How does a protein grip a surface that mixes charges with only a little nonpolar area? The target is an Xre family transcriptional regulator from Chitinophaga, possibly just one domain of it. Its site, built from helices and loops, sets lysines and glutamates among small polar residues, a leucine and a tyrosine. A binder must cover the greasy parts without stranding a charge.

Target sequence: MAVGNVRNQAYIDAFGKHVKQLRNAKKLSRETVAAYAEIEVMQVYRIETGKINTTISTLLALSKALEVAPHELLNFKF

Starting nanobody: EVQLQASGGGFVQPGGSLRLSCAASGYSYNFPRVGWFRQAPGKEREFVSAIVGLDDGKTYYADSVKGRFTISRDNSKNTVYLQMNSLRAEDTATYYCAPLRPGADPSSLSAVLYWGQGTQVTVSS

Co-folded model of the target and the binder:
């Protein structure tokens, strides 16, 4: 009966900041990452700014777009 | 769906030069991997040249254009160029530029993420 919608906004914010840092290190625009990941540009923006709690499938798409291993997207201090 | 637009085509005499440009509307896309392809009437699209990398981009050329064509990039304008020198009648084609998928063979048509409009280059005496 318990319906849980696990959400930790501090973690979502830290993840978004890390995605933005990886993208900036690669010198890629949000538009370019969105095109490679086959998602909307606004979705990239919302991920980076902590507006959405993204999925593991989107994490994989981002890792391919950024040319990093999927685990690198979670490799940040929290 | 993003499209890189090729421009700068035109009519030129054999031995002449043209510079083609490749950019998305608004200049908001800075794809690290961009390729040039061409299609003559009645023929398949074929690879011409590619640049892979934003800062120290590695360049690739089809054998038929080596030494005559030069691909380059201006990161301040998010634009890729194809300088075509010593043009020949067989260079007559519609030229397309396209972003290329990460990890794909830059000379392969299957590497192309999306096709956009082409620009016509006609080399005739």
């Amino acid at each position: 009966m318990a319906v849980g919608n696990v959400r930790n906004q501090a973690y979502i914010d830290a993840f978004g900041k890390h995605v933005k840092q990886l993208r900036n290190a690669k010198k890629l625009s949000r538009e370019t990452v969105a095109a490679y990941a086959e998602i909307e540009v606004m979705q990239v923006y919302r991920i980076e700014t902590g507006k959405i709690n993204t999925t593991i499938s989107t994490l994989l798409a981002l890792s391919k777009a950024l040319e990093v291993a999927p685990h690198e997207l979670l490799n940040f201090k929290f | 769906e993003v499209q890189l637009q090729a421009s700068g085509g035109g009519f030129v005499q054999p031995g002449g030069s043209l510079r083609l440009s490749c950019a998305a509307s608004g200049y908001s896309y800075n794809f690290p991997r961009v390729g040039w392809f061409r299609q003559a009437p009645g023929k398949e699209r074929e690879f011409v040249s590619a640049i892979v990398g934003l800062d120290d981009g590695k360049t690739y050329y089809a054998d038929s254009v080596k030494g005559r064509f030069t691909i380059s990039r201006d990161n301040s304008k998010n634009t890729v160029y194809l300088q075509m020198n010593s043009l020949r009648a067989e260079d007559t084609a519609t030229y397309y530029c396209a972003p290329l998928r990460p990890g794909a063979d830059p000379s392969s048509l299957s590497a192309v993420l999306y096709w956009g409009q082409g620009t016509q280059v006609t080399v005739s005496s």

All structures and binding effects here are computed predictions, not experimental findings. Numbering runs sequentially along each chain, with no antibody scheme. Residues belong to the binder unless marked as the target's, and the parent is the best design so far.

## Mutant 1

Problem. In CDR1, Asn30 hydrogen-bonds to target Lys27, Ser29 and Thr32, while Gly103 in CDR3 grazes target Glu67. Is Asn30→Gly + Gly103→Leu predicted to bind at least as well as the parent?

Solution. No, it falls far short, and no reliable binding mode emerges. Losing the asparagine amide or crowding CDR3 could each be responsible.

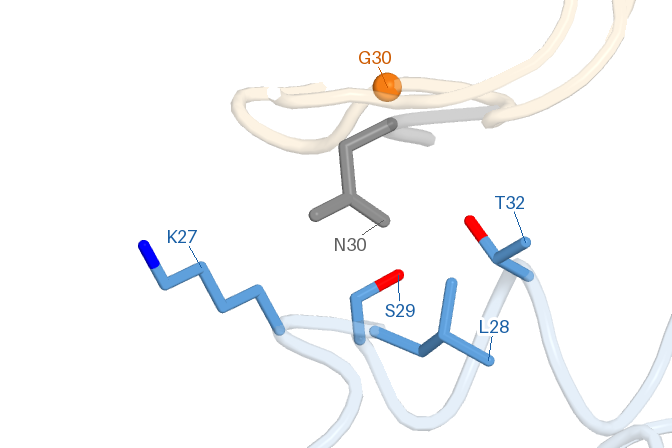
Asn30→Gly beside target Lys27, Leu28, Ser29 and Thr32, with the old side chain gray, the new one orange and the target blue. Here and below, any dashes link polar atoms that lie close in one sampled model; the description keeps to bonds found in a majority of the models.

## Mutant 2

Problem. Besides Asn30's hydrogen bonds, CDR1 supplies a salt bridge from Arg33 to target Glu67. Does Asn30→Ser + Arg33→His improve or worsen predicted binding?

Solution. It worsens it greatly. Ser30 keeps only a backbone hydrogen bond to target Thr32, and His33 touches and hydrogen-bonds to target Glu67 without a salt bridge. Either loss may matter.

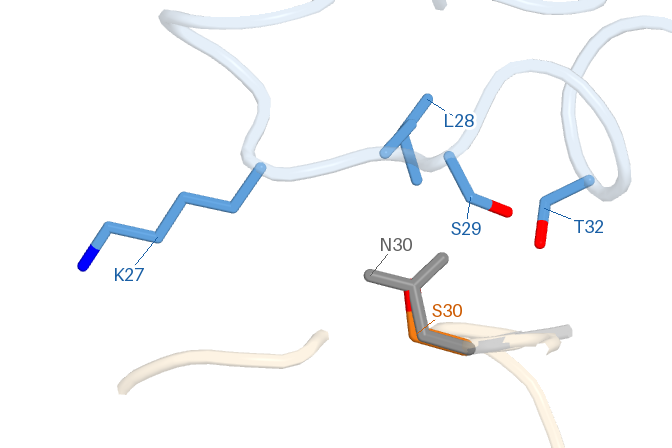
Asn30→Ser near target Lys27, Leu28, Ser29 and Thr32.

## Mutant 3

Problem. Pro32 in CDR1 rests against target Leu28 and Tyr36. Should we expect Pro32→Glu to leave binding intact or change it?

Solution. Expect a large change for the worse, with no dependable placement of the binder. A carboxylate probably suits this nonpolar patch poorly, and the loop also loses proline's rigidity.

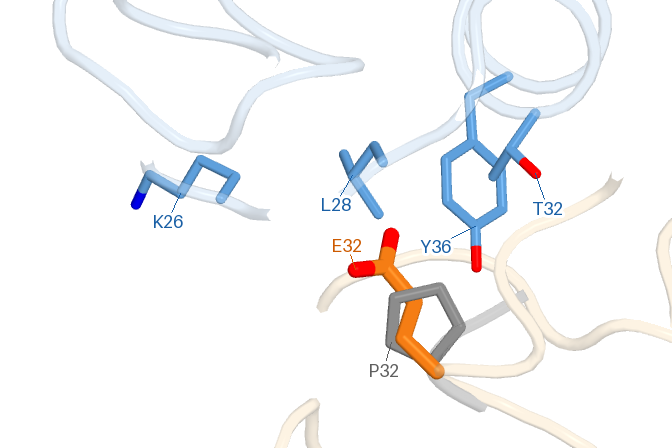
Pro32→Glu, overlaid on the parent's pose, with target Leu28 and Tyr36.

## Mutant 4

Problem. Tyr29 in CDR1 leans on target Glu31, and Pro102 in CDR3 touches target Tyr36 and Glu67. Does Tyr29→Ser + Pro102→Val at least match the parent in the model?

Solution. Yes, it surpasses it and becomes the new parent. The binder shifts, and its Ser29 hydrogen-bonds to target Thr32 and the backbone of target Ser29. Val102 meets target Tyr36 and Lys64, framework Val2 reaches target Glu31, and Asn30 now bonds to the backbone of target Lys26 and Lys27. Ser28 loses its hydrogen bond. A smaller residue 29 may let CDR1 settle differently, but this pair cannot apportion the credit.

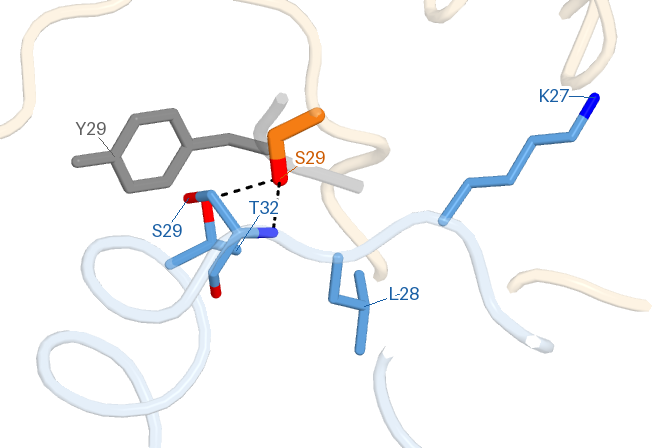
Tyr29→Ser, with the old binder overlaid on the new pose, near target Ser29 and Thr32.

## Mutant 5

Problem. Arg101 in CDR3 lies against target Glu38 and forms a salt bridge with it. Is Arg101→Trp predicted to help or hurt binding?

Solution. It hurts badly, leaving the complex without a trustworthy structure. The likely reason is that a bulky, neutral indole cannot replace a flexible cation beside a carboxylate.

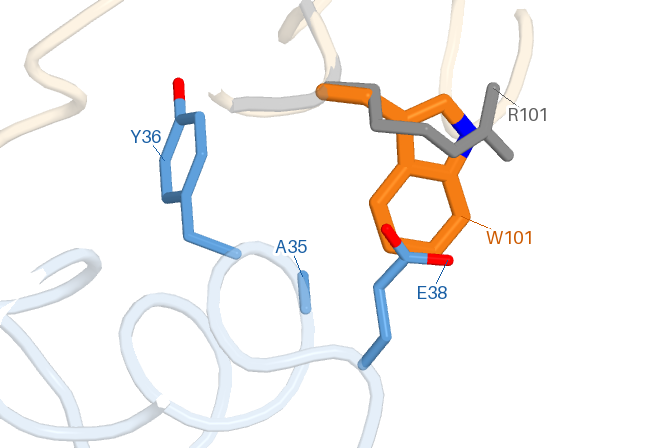
Arg101→Trp, overlaid on the parent's pose, with target Ala35, Tyr36 and Glu38.

## Mutant 6

Problem. In CDR1, Tyr27 touches target Ser29, and Pro32 now sits against target Leu28, Tyr36 and Glu67. Would Tyr27→Ser + Pro32→Leu preserve predicted binding or alter it?

Solution. It alters it, much for the worse, and the model finds no convincing fit. Leucine is nonpolar but lacks proline's compact ring, which may matter, though the substitution at 27 could also be responsible.

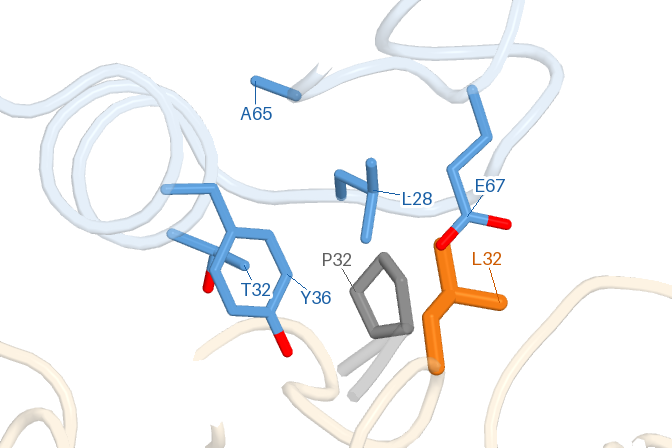
Pro32→Leu among target Leu28, Thr32, Tyr36, Ala65 and Glu67.

## Mutant 7

Problem. The binder's Ser29 hydrogen-bonds to target Thr32 and the backbone of target Ser29. Can Ser29→Gly be expected to equal the parent?

Solution. No, it falls far below, with no well-defined docking. Smallness alone seems insufficient: glycine removes the hydroxyl and may loosen the loop.

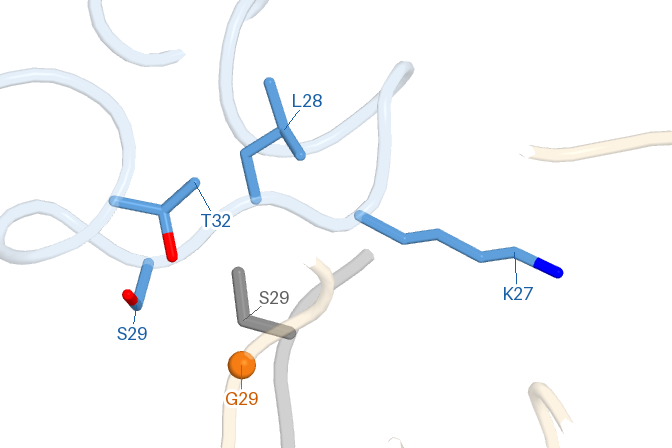
Ser29→Gly near target Lys27, Leu28, Ser29 and Thr32.

## Mutant 8

Problem. Asn30 now hydrogen-bonds to the backbone of target Lys26, touches target Lys27 and pairs with it backbone to backbone. Does Asn30→Ser alone strengthen or weaken modelled binding?

Solution. It weakens it. Of those contacts only the backbone pairing survives, although Val2 gains contact with target Ala35. Serine is probably too short to reach where the amide does.

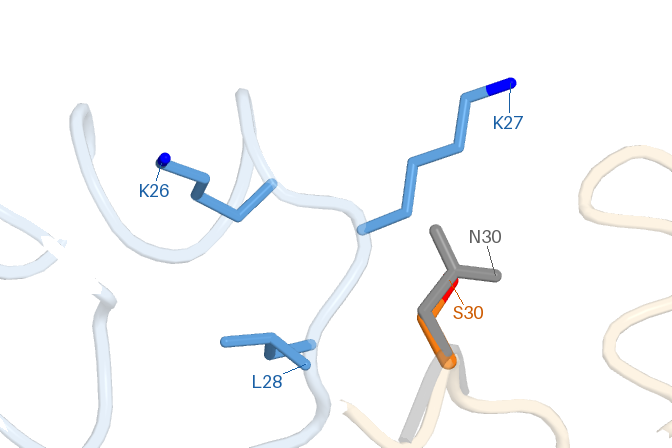
Asn30→Ser beside target Lys26, Lys27 and Leu28.

## Mutant 9

Problem. Leu113 in CDR3 nestles against target Tyr36 and Glu38. Should Leu113→Phe leave predicted binding as it is, or change it?

Solution. It changes it sharply for the worse. Phe113 touches target Ala35 and Tyr36 but not Glu38. Despite some new contacts elsewhere, Val2 leaves target Glu31 and the binder's Ser29 loses hold of target Ser29. The larger ring may nudge the whole interface out of register.

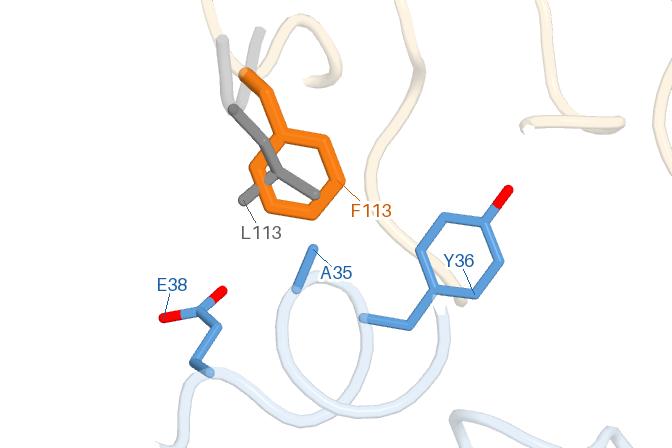
Leu113→Phe with target Ala35, Tyr36 and Glu38.

## Mutant 10

Problem. The binder's Ser29 offers its hydroxyl to target Ser29 and Thr32. Does Ser29→Leu meet the parent's standard of predicted binding?

Solution. No, it misses by a wide margin. The binder shifts, Leu29 leans on target Glu31 as tyrosine did, and Ser28 and Asn30 regain contacts from the starting design. A larger side chain unable to make serine's hydrogen bonds apparently pushes CDR1 back toward its earlier arrangement.

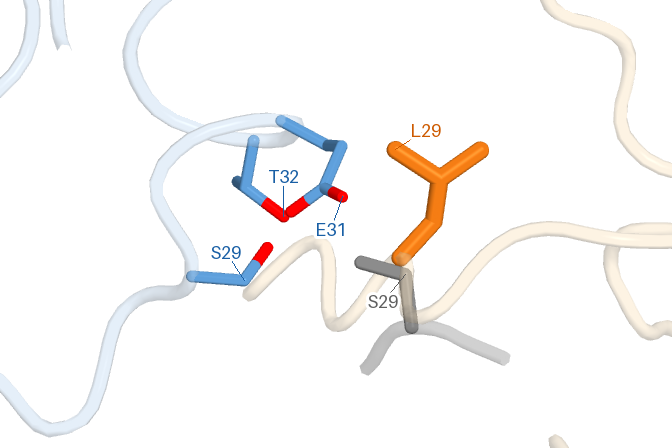
Ser29→Leu, with the old binder overlaid on the new pose, near target Ser29, Glu31 and Thr32.

## Mutant 11

Problem. Phe31 in CDR1 covers target Thr32 and Tyr36, and Leu113 contacts target Tyr36 and Glu38. Is Phe31→Asn + Leu113→Val computed to improve or worsen binding?

Solution. It worsens it severely, and no credible complex results. Both substitutions remove nonpolar surface around target Tyr36, a plausible cause, but their effects cannot be separated.

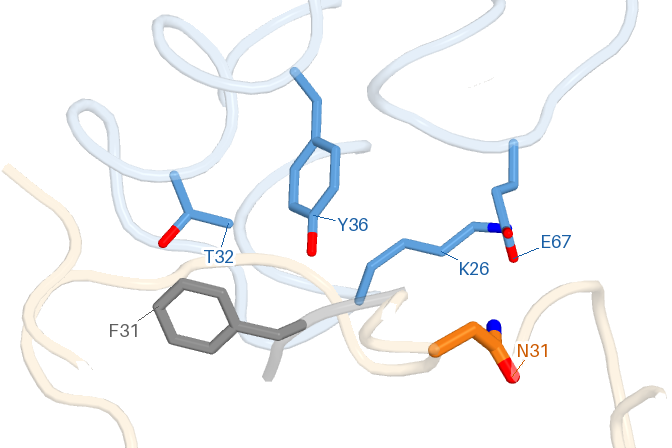
Phe31→Asn, overlaid on the parent's pose, with target Thr32 and Tyr36.

## Mutant 12

Problem. The binder's Ser29 bonds to target Ser29 and Thr32, while Pro32 touches target Leu28, Tyr36 and Glu67. Should we expect binding to stay the same after Ser29→Thr + Pro32→Arg?

Solution. No, expect a steep decline, with the binder's position left uncertain. Threonine keeps a hydroxyl but adds a methyl, and arginine brings length and charge to proline's niche. Either could disrupt the fit.

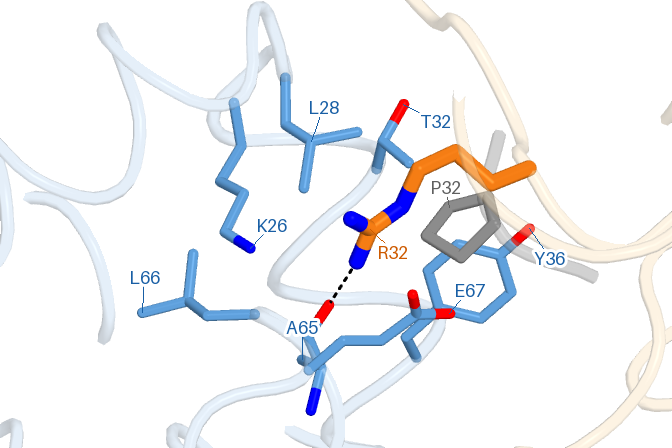
Pro32→Arg among target Lys26, Leu28, Tyr36 and Glu67.

## Mutant 13

Problem. Val102 lies against target Tyr36 and Lys64. Is Val102→Pro, which restores the starting residue, predicted to do at least as well as the parent?

Solution. No, it does far worse. Pro102 trades target Lys64 for Glu67. Asn30 gains hydrogen bonds, but Val2 loses target Glu31 and the binder's Ser29 loses target Ser29. Valine therefore contributes when serine occupies position 29, perhaps by letting CDR3 adopt a shape that seats CDR1.

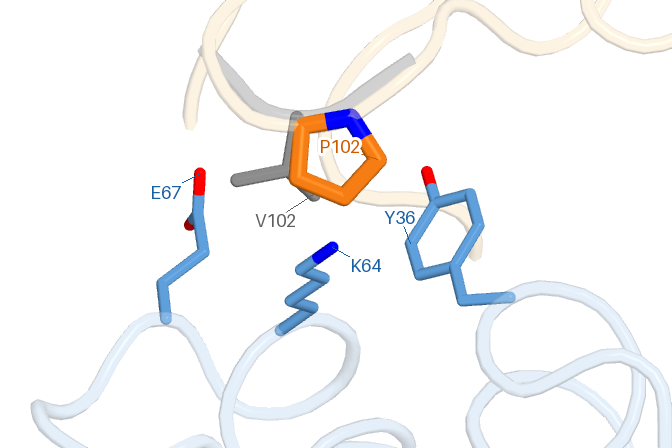
Val102→Pro, with the old binder overlaid on the new pose, near target Tyr36, Lys64 and Glu67.

## Mutant 14

Problem. Leu100 in CDR3 only brushes target Tyr36. Does Leu100→Asn raise or lower predicted affinity?

Solution. It lowers it greatly. Asn100 is just as marginal to the interface, so the contacts do not explain the result. Leucine may support the loop's own shape.

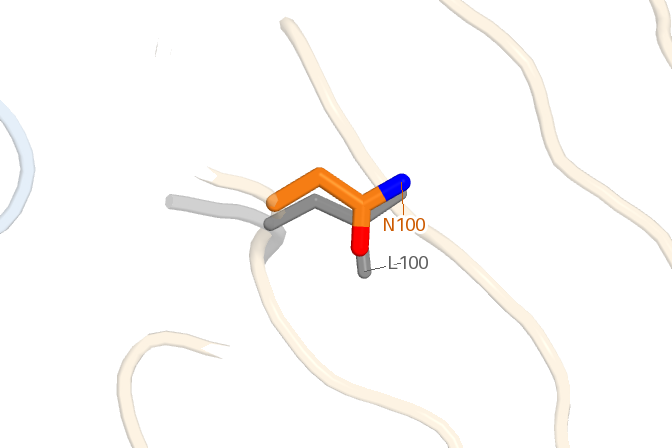
Leu100→Asn, with no target residue close enough to be drawn.

## Mutant 15

Problem. In this parent, Arg33 rests on target Tyr36 and hydrogen-bonds to it through its own backbone. Would Arg33→Tyr leave modelled binding intact or change it?

Solution. It changes it, much for the worse. Tyr33 keeps both interactions and also touches target Glu67, so the contacts offer no clear cause. Losing positive charge near that glutamate is one possibility.

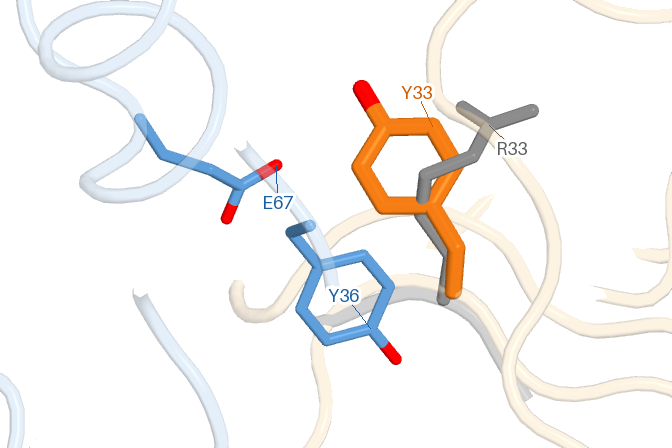
Arg33→Tyr with target Tyr36 and Glu67.

## Mutant 16

Problem. Tyr27 in CDR1 touches target Ser29. Is Tyr27→Glu expected to bind at least as well as the parent?

Solution. Yes, it surpasses it and is carried forward. Glu27 still touches target Ser29 and forms no new salt bridge, so the contacts leave the gain unexplained. A charged side chain may simply suit this polar spot better than a ring.

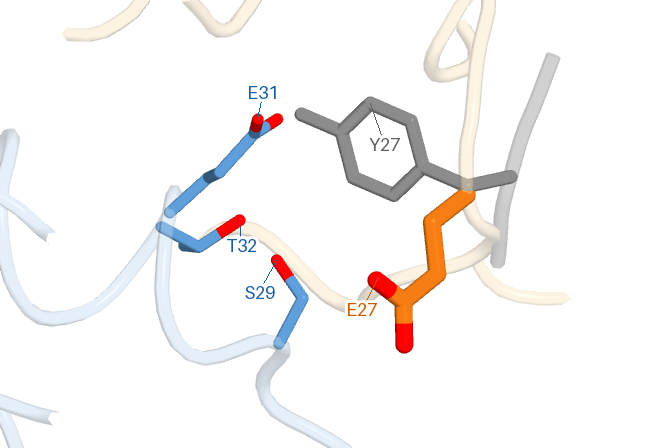
Tyr27→Glu near target Ser29, Glu31 and Thr32.

## What the target wants

The best design is mutant 16, carrying Tyr27→Glu + Tyr29→Ser + Pro102→Val. It is predicted to bind far better than the start, with a confidently modelled interface.

Final sequence: EVQLQASGGGFVQPGGSLRLSCAASGESSNFPRVGWFRQAPGKEREFVSAIVGLDDGKTYYADSVKGRFTISRDNSKNTVYLQMNSLRAEDTATYYCAPLRVGADPSSLSAVLYWGQGTQVTVSS

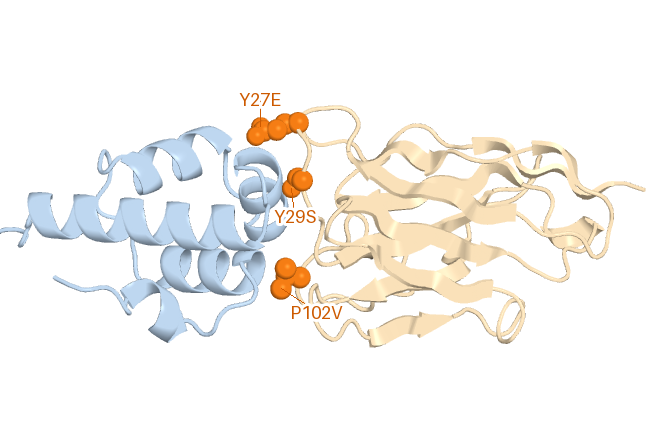
The final complex, with the target pale blue, the binder pale orange and side chains that differ from the start as orange spheres.

The predictions favor a close-fitting cover over target Tyr36, supplied by Phe31, Pro32, Arg33, Pro99, Val102 and Leu113. Single substitutions support proline at 32, arginine at 33, valine at 102 and leucine at 113, while the case for Phe31 rests on its contacts and a double mutant.

Around that cover, they favor specific polar partners: a small hydroxyl at 29 for target Ser29 and Thr32, an amide at 30 for the backbone of target Lys26, and arginine at 101 for target Glu38. Glutamate is preferred to tyrosine at 27, and leucine to asparagine at 100, for less certain reasons.

They argue against glycine or leucine at 29, a shorter side chain at 30, an acid at 32, proline at 102, and aromatic replacements at 33, 101 or 113.